Student: The target is a bacterial mobilisation domain-containing protein.

Target sequence: MKKIKNRERNILKRFFVNEKEDERIKLMMRKTGINNFSIFARRACCNKEIFTLDFSEYKNIISEISSTKSELKRIGNNINQIAKHLNENKNNLTQDVISDYQSQLENLEEKIQKVVKYISEGEKK

Starting minibinder: SKAEKALKSLKILLDTTKLQYEELEYQVAMNKFENADGEDSDEEEDKKFLKKMEKKKKSMEKKRKEIEKKKEELQ

Here is the predicted structure of the unmutated complex.
Amino acid sequence: MKKIKNRERNILKRFFVNEKEDERIKLMMRKTGINNFSIFARRACCNKEIFTLDFSEYKNIISEISSTKSELKRIGNNINQIAKHLNENKNNLTQDVISDYQSQLENLEEKIQKVVKYISEGEKK
Amino acid sequence: SKAEKALKSLKILLDTTKLQYEELEYQVAMNKFENADGEDSDEEEDKKFLKKMEKKKKSMEKKRKEIEKKKEELQ
């Protein structure tokens, strides 16, 4: 390789990609209108924070949020039905009868905190 | 982002459901108190209980207002 005098950019970076990665790079270059790969790669690497959450992790987070929402709605509906029953029939319900809902709510709160922590840790990486 | 909005909505739902539980717990306690037949009830214990329940009622009202404010901010 011939010596290139006075080049500002004189450090070579290279890497291998698989077929799926190559197609995505081509797609992003088309969307940006940047036809020179060196320019595209340099701008992509220097101007972006590294995103540490991949797509499968993102899907898992959304699924957990959806599942937790469904559980909360189910608990709320049950609480409302018990409250209505108590008002209509004036049954003598005890704290023991309803205490299981407190444990269920605490469990769901822990699940939410884990999701928050997972997102926060992903942003730090 | 869409995930951040979904998480905020979920936290509001959690707070709402926890408040609904507190309200049910209040109803159960009040129903038990009102249905207690008079074995010699301790007047001082009754006053202490009712003061505790009034404090709980005010706390629940405050939490309900805070939840409504959060719902408005989320839009």
């Amino acid at each position: 390789m011939k010596k290139i005098k006075n080049r500002e950019r004189n450090i070579l970076k290279r890497f291998f990609v698989n077929e799926k990665e190559d197609e995505r790079i081509k797609l992003m270059m088309r969307k940006t209108g940047i036809n020179n790969f060196s320019i595209f790669a340099r701008r992509a690497c220097c101007n972006k924070e590294i995103f540490t959450l991949d797509f499968s992790e993102y899907k898992n987070i959304i699924s957990e949020i959806s599942s937790t929402k469904s559980e909360l709605k189910r608990i709320g509906n049950n609480i409302n039905q018990i409250a209505k029953h108590l008002n209509e029939n004036k049954n003598n319900l005890t704290q023991d009868v309803i205490s299981d809902y407190q444990s269920q709510l605490e469990n769901l709160e822990e699940k939410i905190q884990k999701v928050v922590k997972y997102i926060s840790e992903g942003e730090k990486k | 982002s869409k995930a951040e909005k979904a998480l905020k909505s979920l936290k509001i739902l959690l707070d709402t459901t926890k408040l609904q539980y507190e309200e049910l717990e209040y109803q159960v306690a009040m129903n038990k108190f009102e249905n207690a037949d008079g074995e010699d009830s301790d007047e001082e214990e009754d006053k202490k209980f009712l003061k505790k329940m009034e404090k709980k009622k005010k706390s629940m009202e405050k939490k309900r207002k805070e939840i409504e404010k959060k719902k408005e901010e989320l839009q």

Tutor: None of these binders has been made or assayed, and all structures and binding effects are predictions.

Student: What does A6E/Y21L do to the starting binder?

Tutor: This variant is predicted to bind much more tightly. In the binder's first helix, E6 keeps alanine's contact with target I65 and adds a salt bridge to target K69. L21 gives up tyrosine's hydrogen bond to target Q95 and its contact with I98, but stays against I79, Y101, Q102 and L105. Leucine may fit that largely nonpolar patch more easily, though either edit could supply the gain. Both carry forward into the template, the best design so far.

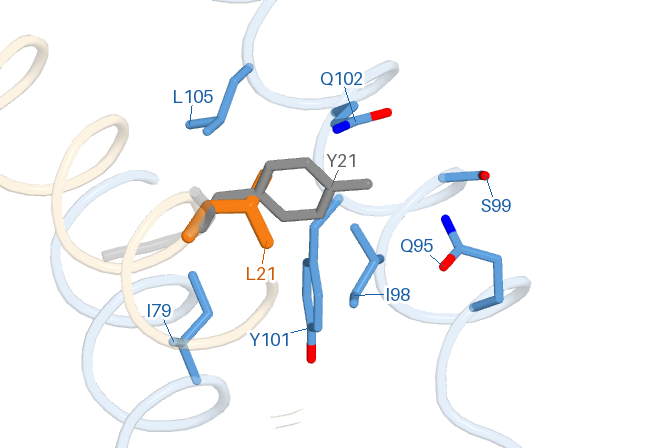
Y21L is shown with the old side chain in gray, the new one in orange, and target residues including I79, Q95, Y101 and L105 in blue. The close-ups each come from a single predicted structure, whose polar contacts are dashed; the text goes by what most predictions agree on, which may be fewer bonds.

Student: How does E6D/Q27V compare with that template?

Tutor: It is predicted to bind more weakly. The shorter D6 still meets target I65 but loses the salt bridge to K69. Binder Q27 hydrogen-bonds to target N87 and the backbone of A83, which valine's side chain cannot do. These polar losses may add up, but their separate costs are unknown.

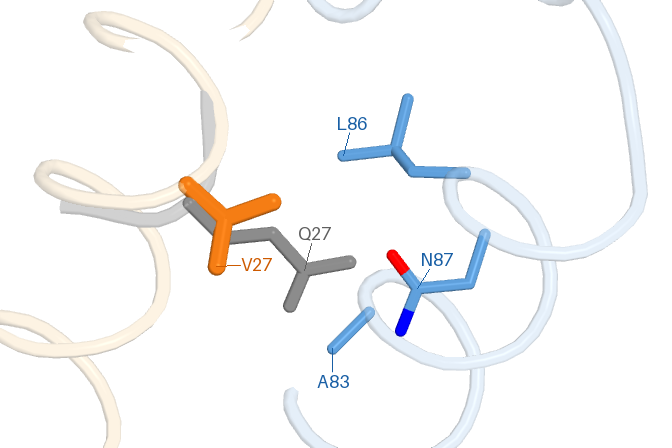
Q27V is shown beside target A83, L86 and N87.

Student: What about L7F/L21V?

Tutor: Much weaker binding is predicted. F7 extends beyond target V116 to I112, V115 and I119, while V21 withdraws from target I79, Y101 and Q102, keeping only L105. Valine may be too short for its patch, and the phenylalanine ring may fit poorly despite its added contacts.

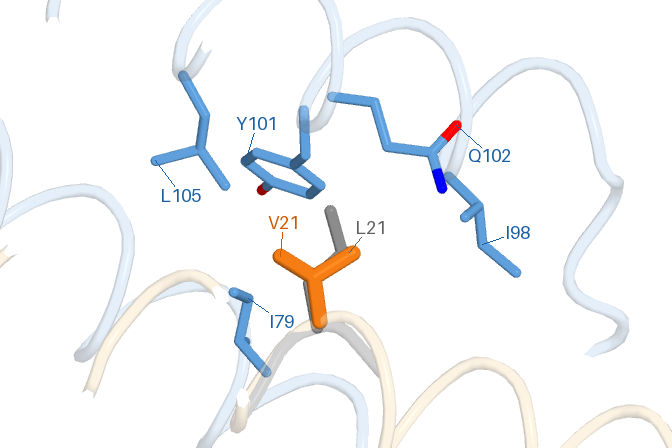
L21V appears among target I79, I98, Y101, Q102 and L105.

Student: And L10Q/T17I?

Tutor: That pair is predicted to bind far more weakly. Binder L10 lies among target I65, T68, K69 and I112. Glutamine hydrogen-bonds to the I65 backbone but loses T68 and I112. At binder position 17, isoleucine trades target I75 for G76, and nearby binder S9 and L13 let go of target K69. Burying a polar amide could be costly, as could the extra bulk at 17.

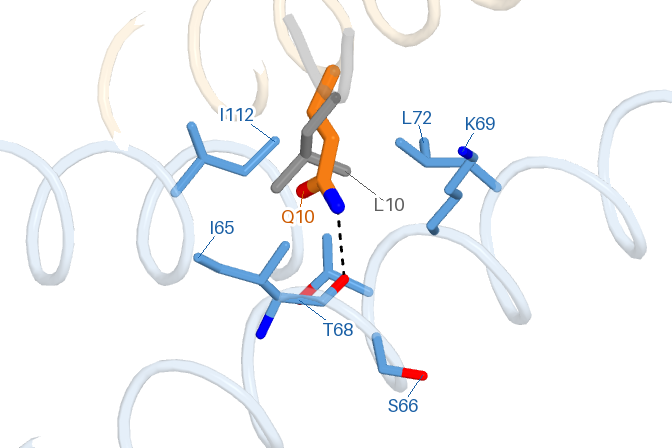
L10Q is drawn with target I65, T68, K69 and I112.

Student: What happens with L7Q/Q20F?

Tutor: The prediction is much weaker binding. Q7 touches target V116 as leucine does, and binder position 20 only grazes target G76, I79 and N80 with either side chain. Binder Q27 loses its hydrogen bond to target N87. These contacts explain little, although a polar group may be unwelcome against the nonpolar V116.

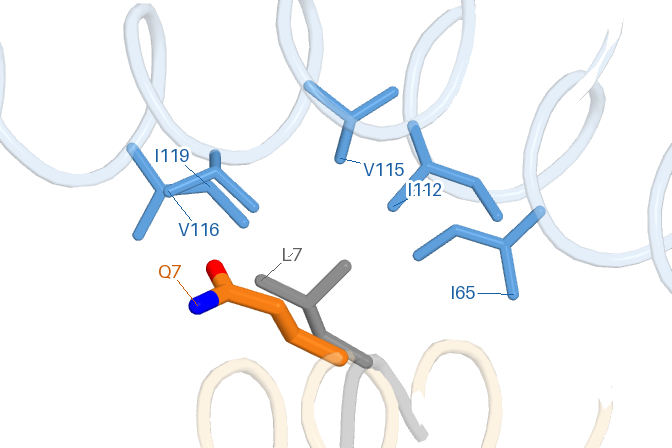
L7Q is shown near target I112, V115, V116 and I119.

Student: How does L24M/E25F fare?

Tutor: It is predicted to bind much more weakly. In the template, binder L24 nestles against target I79, I82 and A83, and binder E25 rests on target I98. The variant cannot be placed reliably on the target, so its new contacts are unknown and neither edit can be singled out.

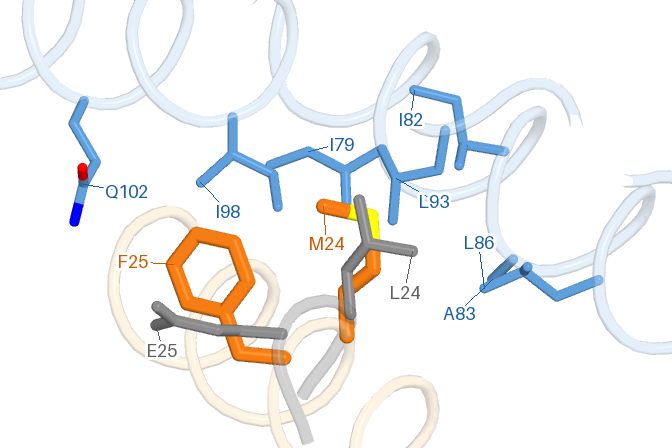
L24M/E25F is shown with target I79, I82, A83 and I98.

Student: What if E6D and L10Q come together, as E6D/L10Q?

Tutor: Binding is expected to be far weaker. D6 loses both target I65 and the salt bridge to K69. Q10 keeps leucine's neighbors this time and adds a hydrogen bond to the backbone of target I65. This suggests that touching the same residues is not enough when a polar group sits in a mostly nonpolar site, though D6 may share the cost.

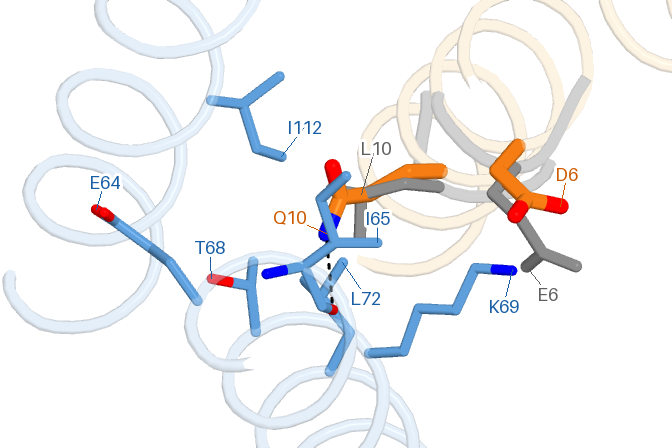
E6D/L10Q appears beside target I65, T68, K69 and I112.

Student: What does A3L/K11Q do?

Tutor: This variant is predicted to bind more tightly. Near the start of the binder's first helix, A3 reaches only target Y58, whereas leucine also reaches I61, I62 and I119. Binder position 11 just brushes target I112 and V116 before and after. Covering more hydrophobic surface with L3 is the likelier explanation, but no variant isolates it. Both edits join the template.

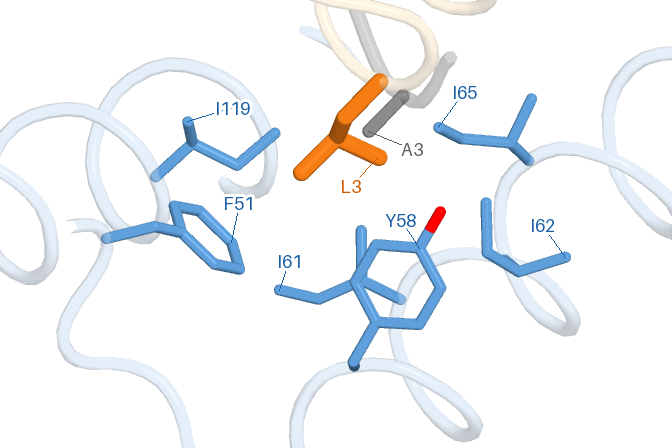
A3L is drawn among target Y58, I61, I62 and I119.

Student: How does L7W/L10V compare with the updated template?

Tutor: It is predicted to bind more weakly. W7 keeps target V116 and adds I119, and V10 retains all of leucine's partners, while binder S9 loses its hydrogen bond to target K69. The contacts give no clear cause. Tryptophan may be too bulky, or valine's lower preference for helices may count against it.

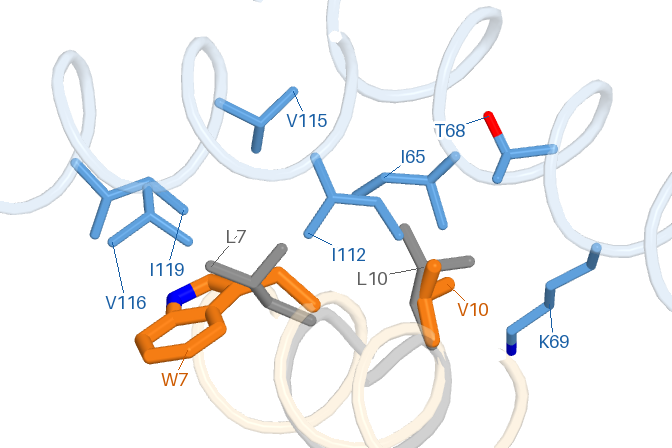
L7W/L10V is shown with target I65, K69, I112, V116 and I119.

Student: And E6W/S9D?

Tutor: Predicted binding is about the same, so the template stays. W6 leaves target I65 and K69 to lie against I62, and D9 loses serine's hydrogen bond to target K69. Those polar links to the lysine therefore seem dispensable, unless the new tryptophan contact makes up for them.

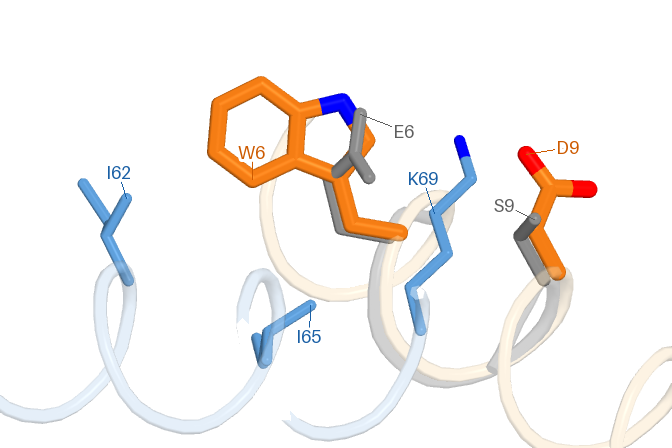
E6W/S9D appears alongside target I62, I65 and K69.

Student: What is the effect of E6K/L24Q?

Tutor: The variant is predicted to bind much more weakly. K6 loses the salt bridge and brings a like charge to the neighborhood of target K69. Binder L24 contacts target I79, I82, A83 and I98 in this template, but glutamine keeps only A83. Since the bridge also disappears in E6W/S9D with little effect, the lost hydrophobic packing is a strong suspect, perhaps alongside charge repulsion.

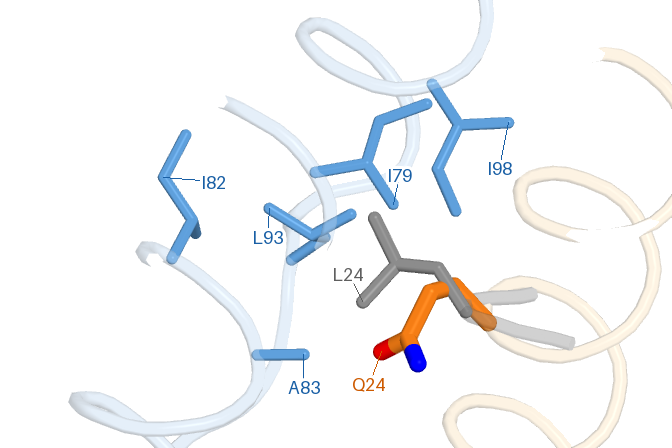
L24Q is shown facing target I79, I82, A83 and I98.

Student: How about E4K/L24E?

Tutor: Far weaker binding is predicted here too. K4 replaces a like-charge pairing with a salt bridge to target E123, which should help. E24, however, loses target I82 and I98 and sets a carboxylate against I79 and A83. The cost of stripping water from that charge probably outweighs any benefit from the bridge.

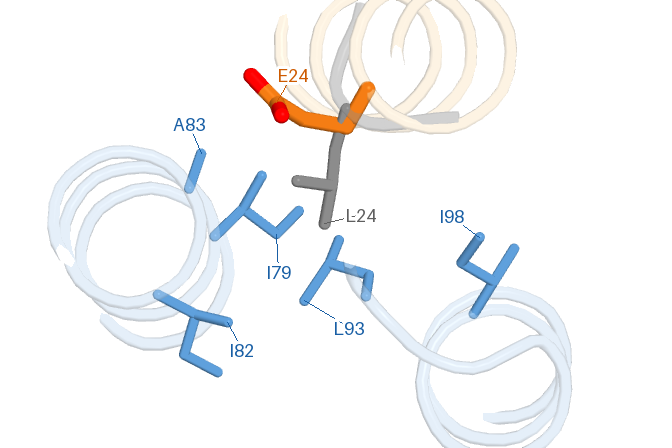
L24E is drawn with target I79, I82, A83 and I98.

Student: What comes of Q11E/K18I?

Tutor: It is predicted to bind more weakly. Binder K18 forms a salt bridge with target E109, which isoleucine exchanges for a nonpolar contact with target L105. E11 stays at the fringe of target I112 and V116. Both edits make this stretch of the binder more negative, which may suit the acidic E109 poorly.

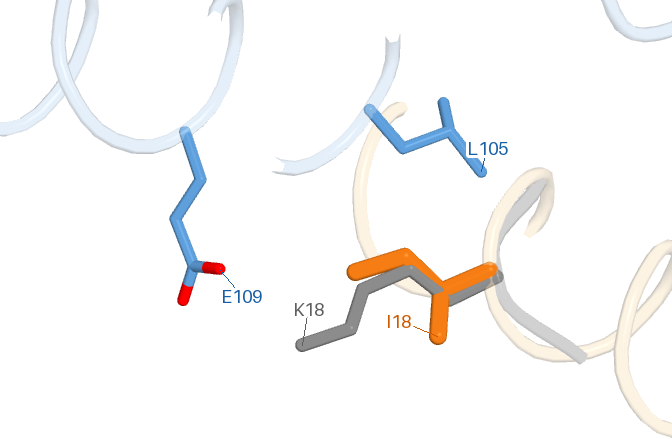
K18I is shown next to target L105 and E109.

Student: And S9D/Q27L?

Tutor: Little change in binding is predicted, and neither edit is kept. D9 loses the hydrogen bond to target K69. L27 loses the one to the backbone of target A83 and only skims A83 and L86. Binder Q20 gains a hydrogen bond to target N80, which may compensate, or the lost bonds may simply be worth little.

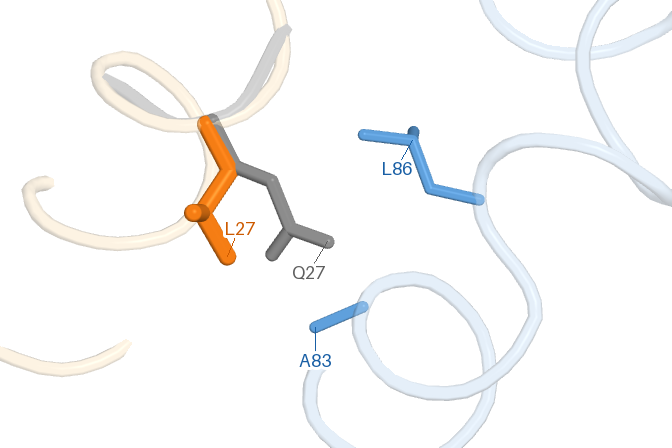
Q27L appears beside target A83 and L86.

Student: Where does L21V/K32Y land?

Tutor: This one is predicted to bind more weakly. V21 holds on to target I79, Q102 and L105 but loses I98 and Y101. Binder position 32 makes no lasting contact as either lysine or tyrosine. Together with L7F/L21V, this suggests that leucine's longer reach matters at 21.

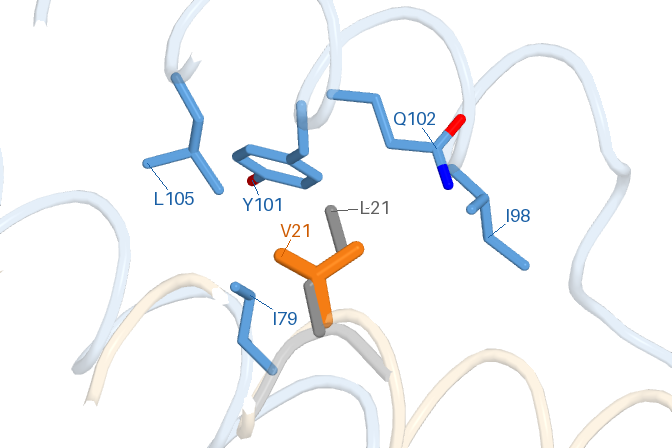
L21V is shown against target I79, I98, Y101, Q102 and L105.

Student: What does L10D/Q27Y do?

Tutor: The prediction is that it binds much more weakly. D10 forms a salt bridge with target K69, but binder E6 loses its own, and position 10 no longer reaches target T68 or I112. Y27 comes away from target A83 and L86. A partly buried charge at 10 plausibly costs more than its bridge returns.

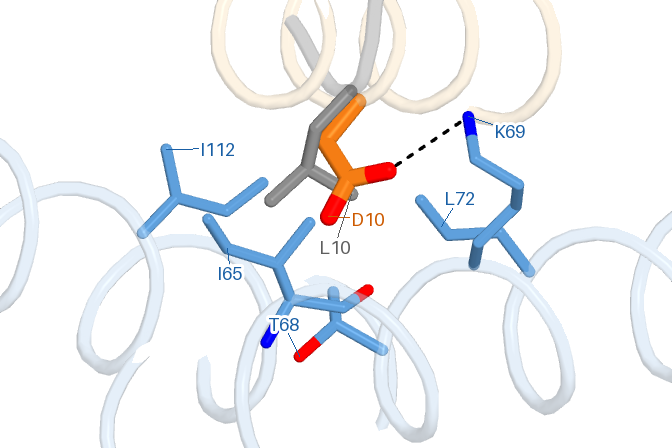
L10D is drawn among target I65, T68, K69 and I112.

Student: How does L10M/L14V fare?

Tutor: It is predicted to bind far more weakly. M10 keeps the same partners as leucine. V14 still meets target L72 and E109 but falls short of I112, and binder L21 loses target L105. A shorter, beta-branched residue at 14 may loosen the middle of the interface, though a cost from methionine cannot be excluded.

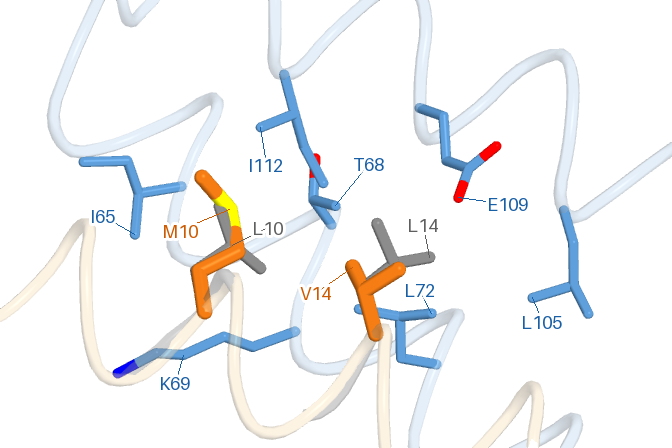
L10M/L14V is shown with target I65, K69, L72, E109 and I112.

Student: What about L10A/E72K?

Tutor: Binding is predicted to be essentially unchanged, and the template stands. A10 keeps only target K69, while binder L7 picks up target V115. The binder's position 72, on its second helix, has no stable target contact with either charge. Leucine's bulk at 10 thus looks less important than its contacts imply. Perhaps alanine is tolerated because it favors a helix and buries no polar group.

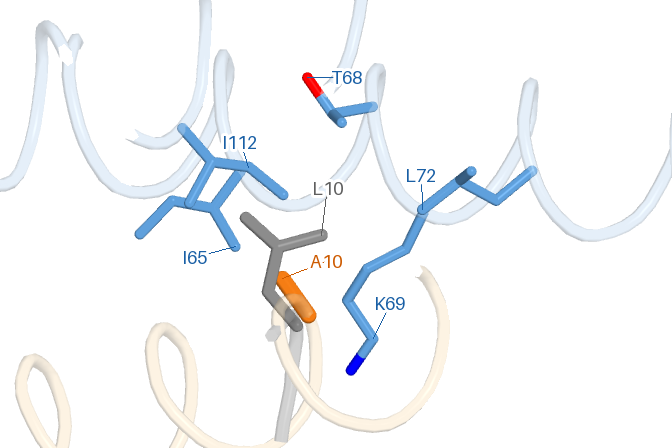
L10A appears near target I65, T68, K69 and I112.

Student: Which design comes out best overall?

Tutor: The template carrying A3L/A6E/K11Q/Y21L, which is predicted to bind much more tightly than the start.

Its sequence is: SKLEKELKSLQILLDTTKLQLEELEYQVAMNKFENADGEDSDEEEDKKFLKKMEKKKKSMEKKRKEIEKKKEELQ

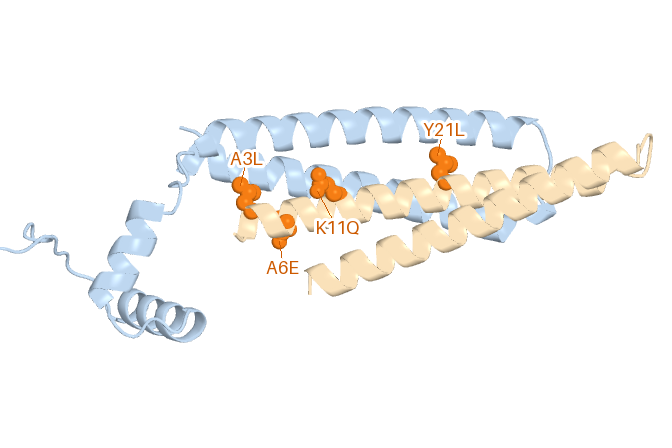
The whole complex is shown with the target in pale blue, the binder in pale orange, and the side chains that differ from the start as orange spheres.

Student: So what does this target want from a binder?

Tutor: The predictions favor a long, mostly nonpolar stripe on the binder's first helix. Binder L3 covers target Y58, I61, I62 and I119, binder L7 meets target V116, and binder L14 spans target L72 and I112. Further along, binder L21 and L24 share the patch around target I79 and I98. Leucine looks the best-supported choice at these positions, although paired edits make each assignment an inference. Binder position 10 appears to accept leucine or alanine.

Beside the stripe, the predictions favor keeping binder K18 near target E109. Binder E6 suits target K69, but that salt bridge and the hydrogen bonds of binder S9 and Q27 can be lost in some combinations with little predicted effect.

On the binder, the choices to avoid are polar or charged residues at 10 and 24, valine at 14 or 21, and glutamine or large aromatics at 7. An extra salt bridge or hydrogen bond is not expected to rescue a variant that also puts a polar side chain into the hydrophobic stripe.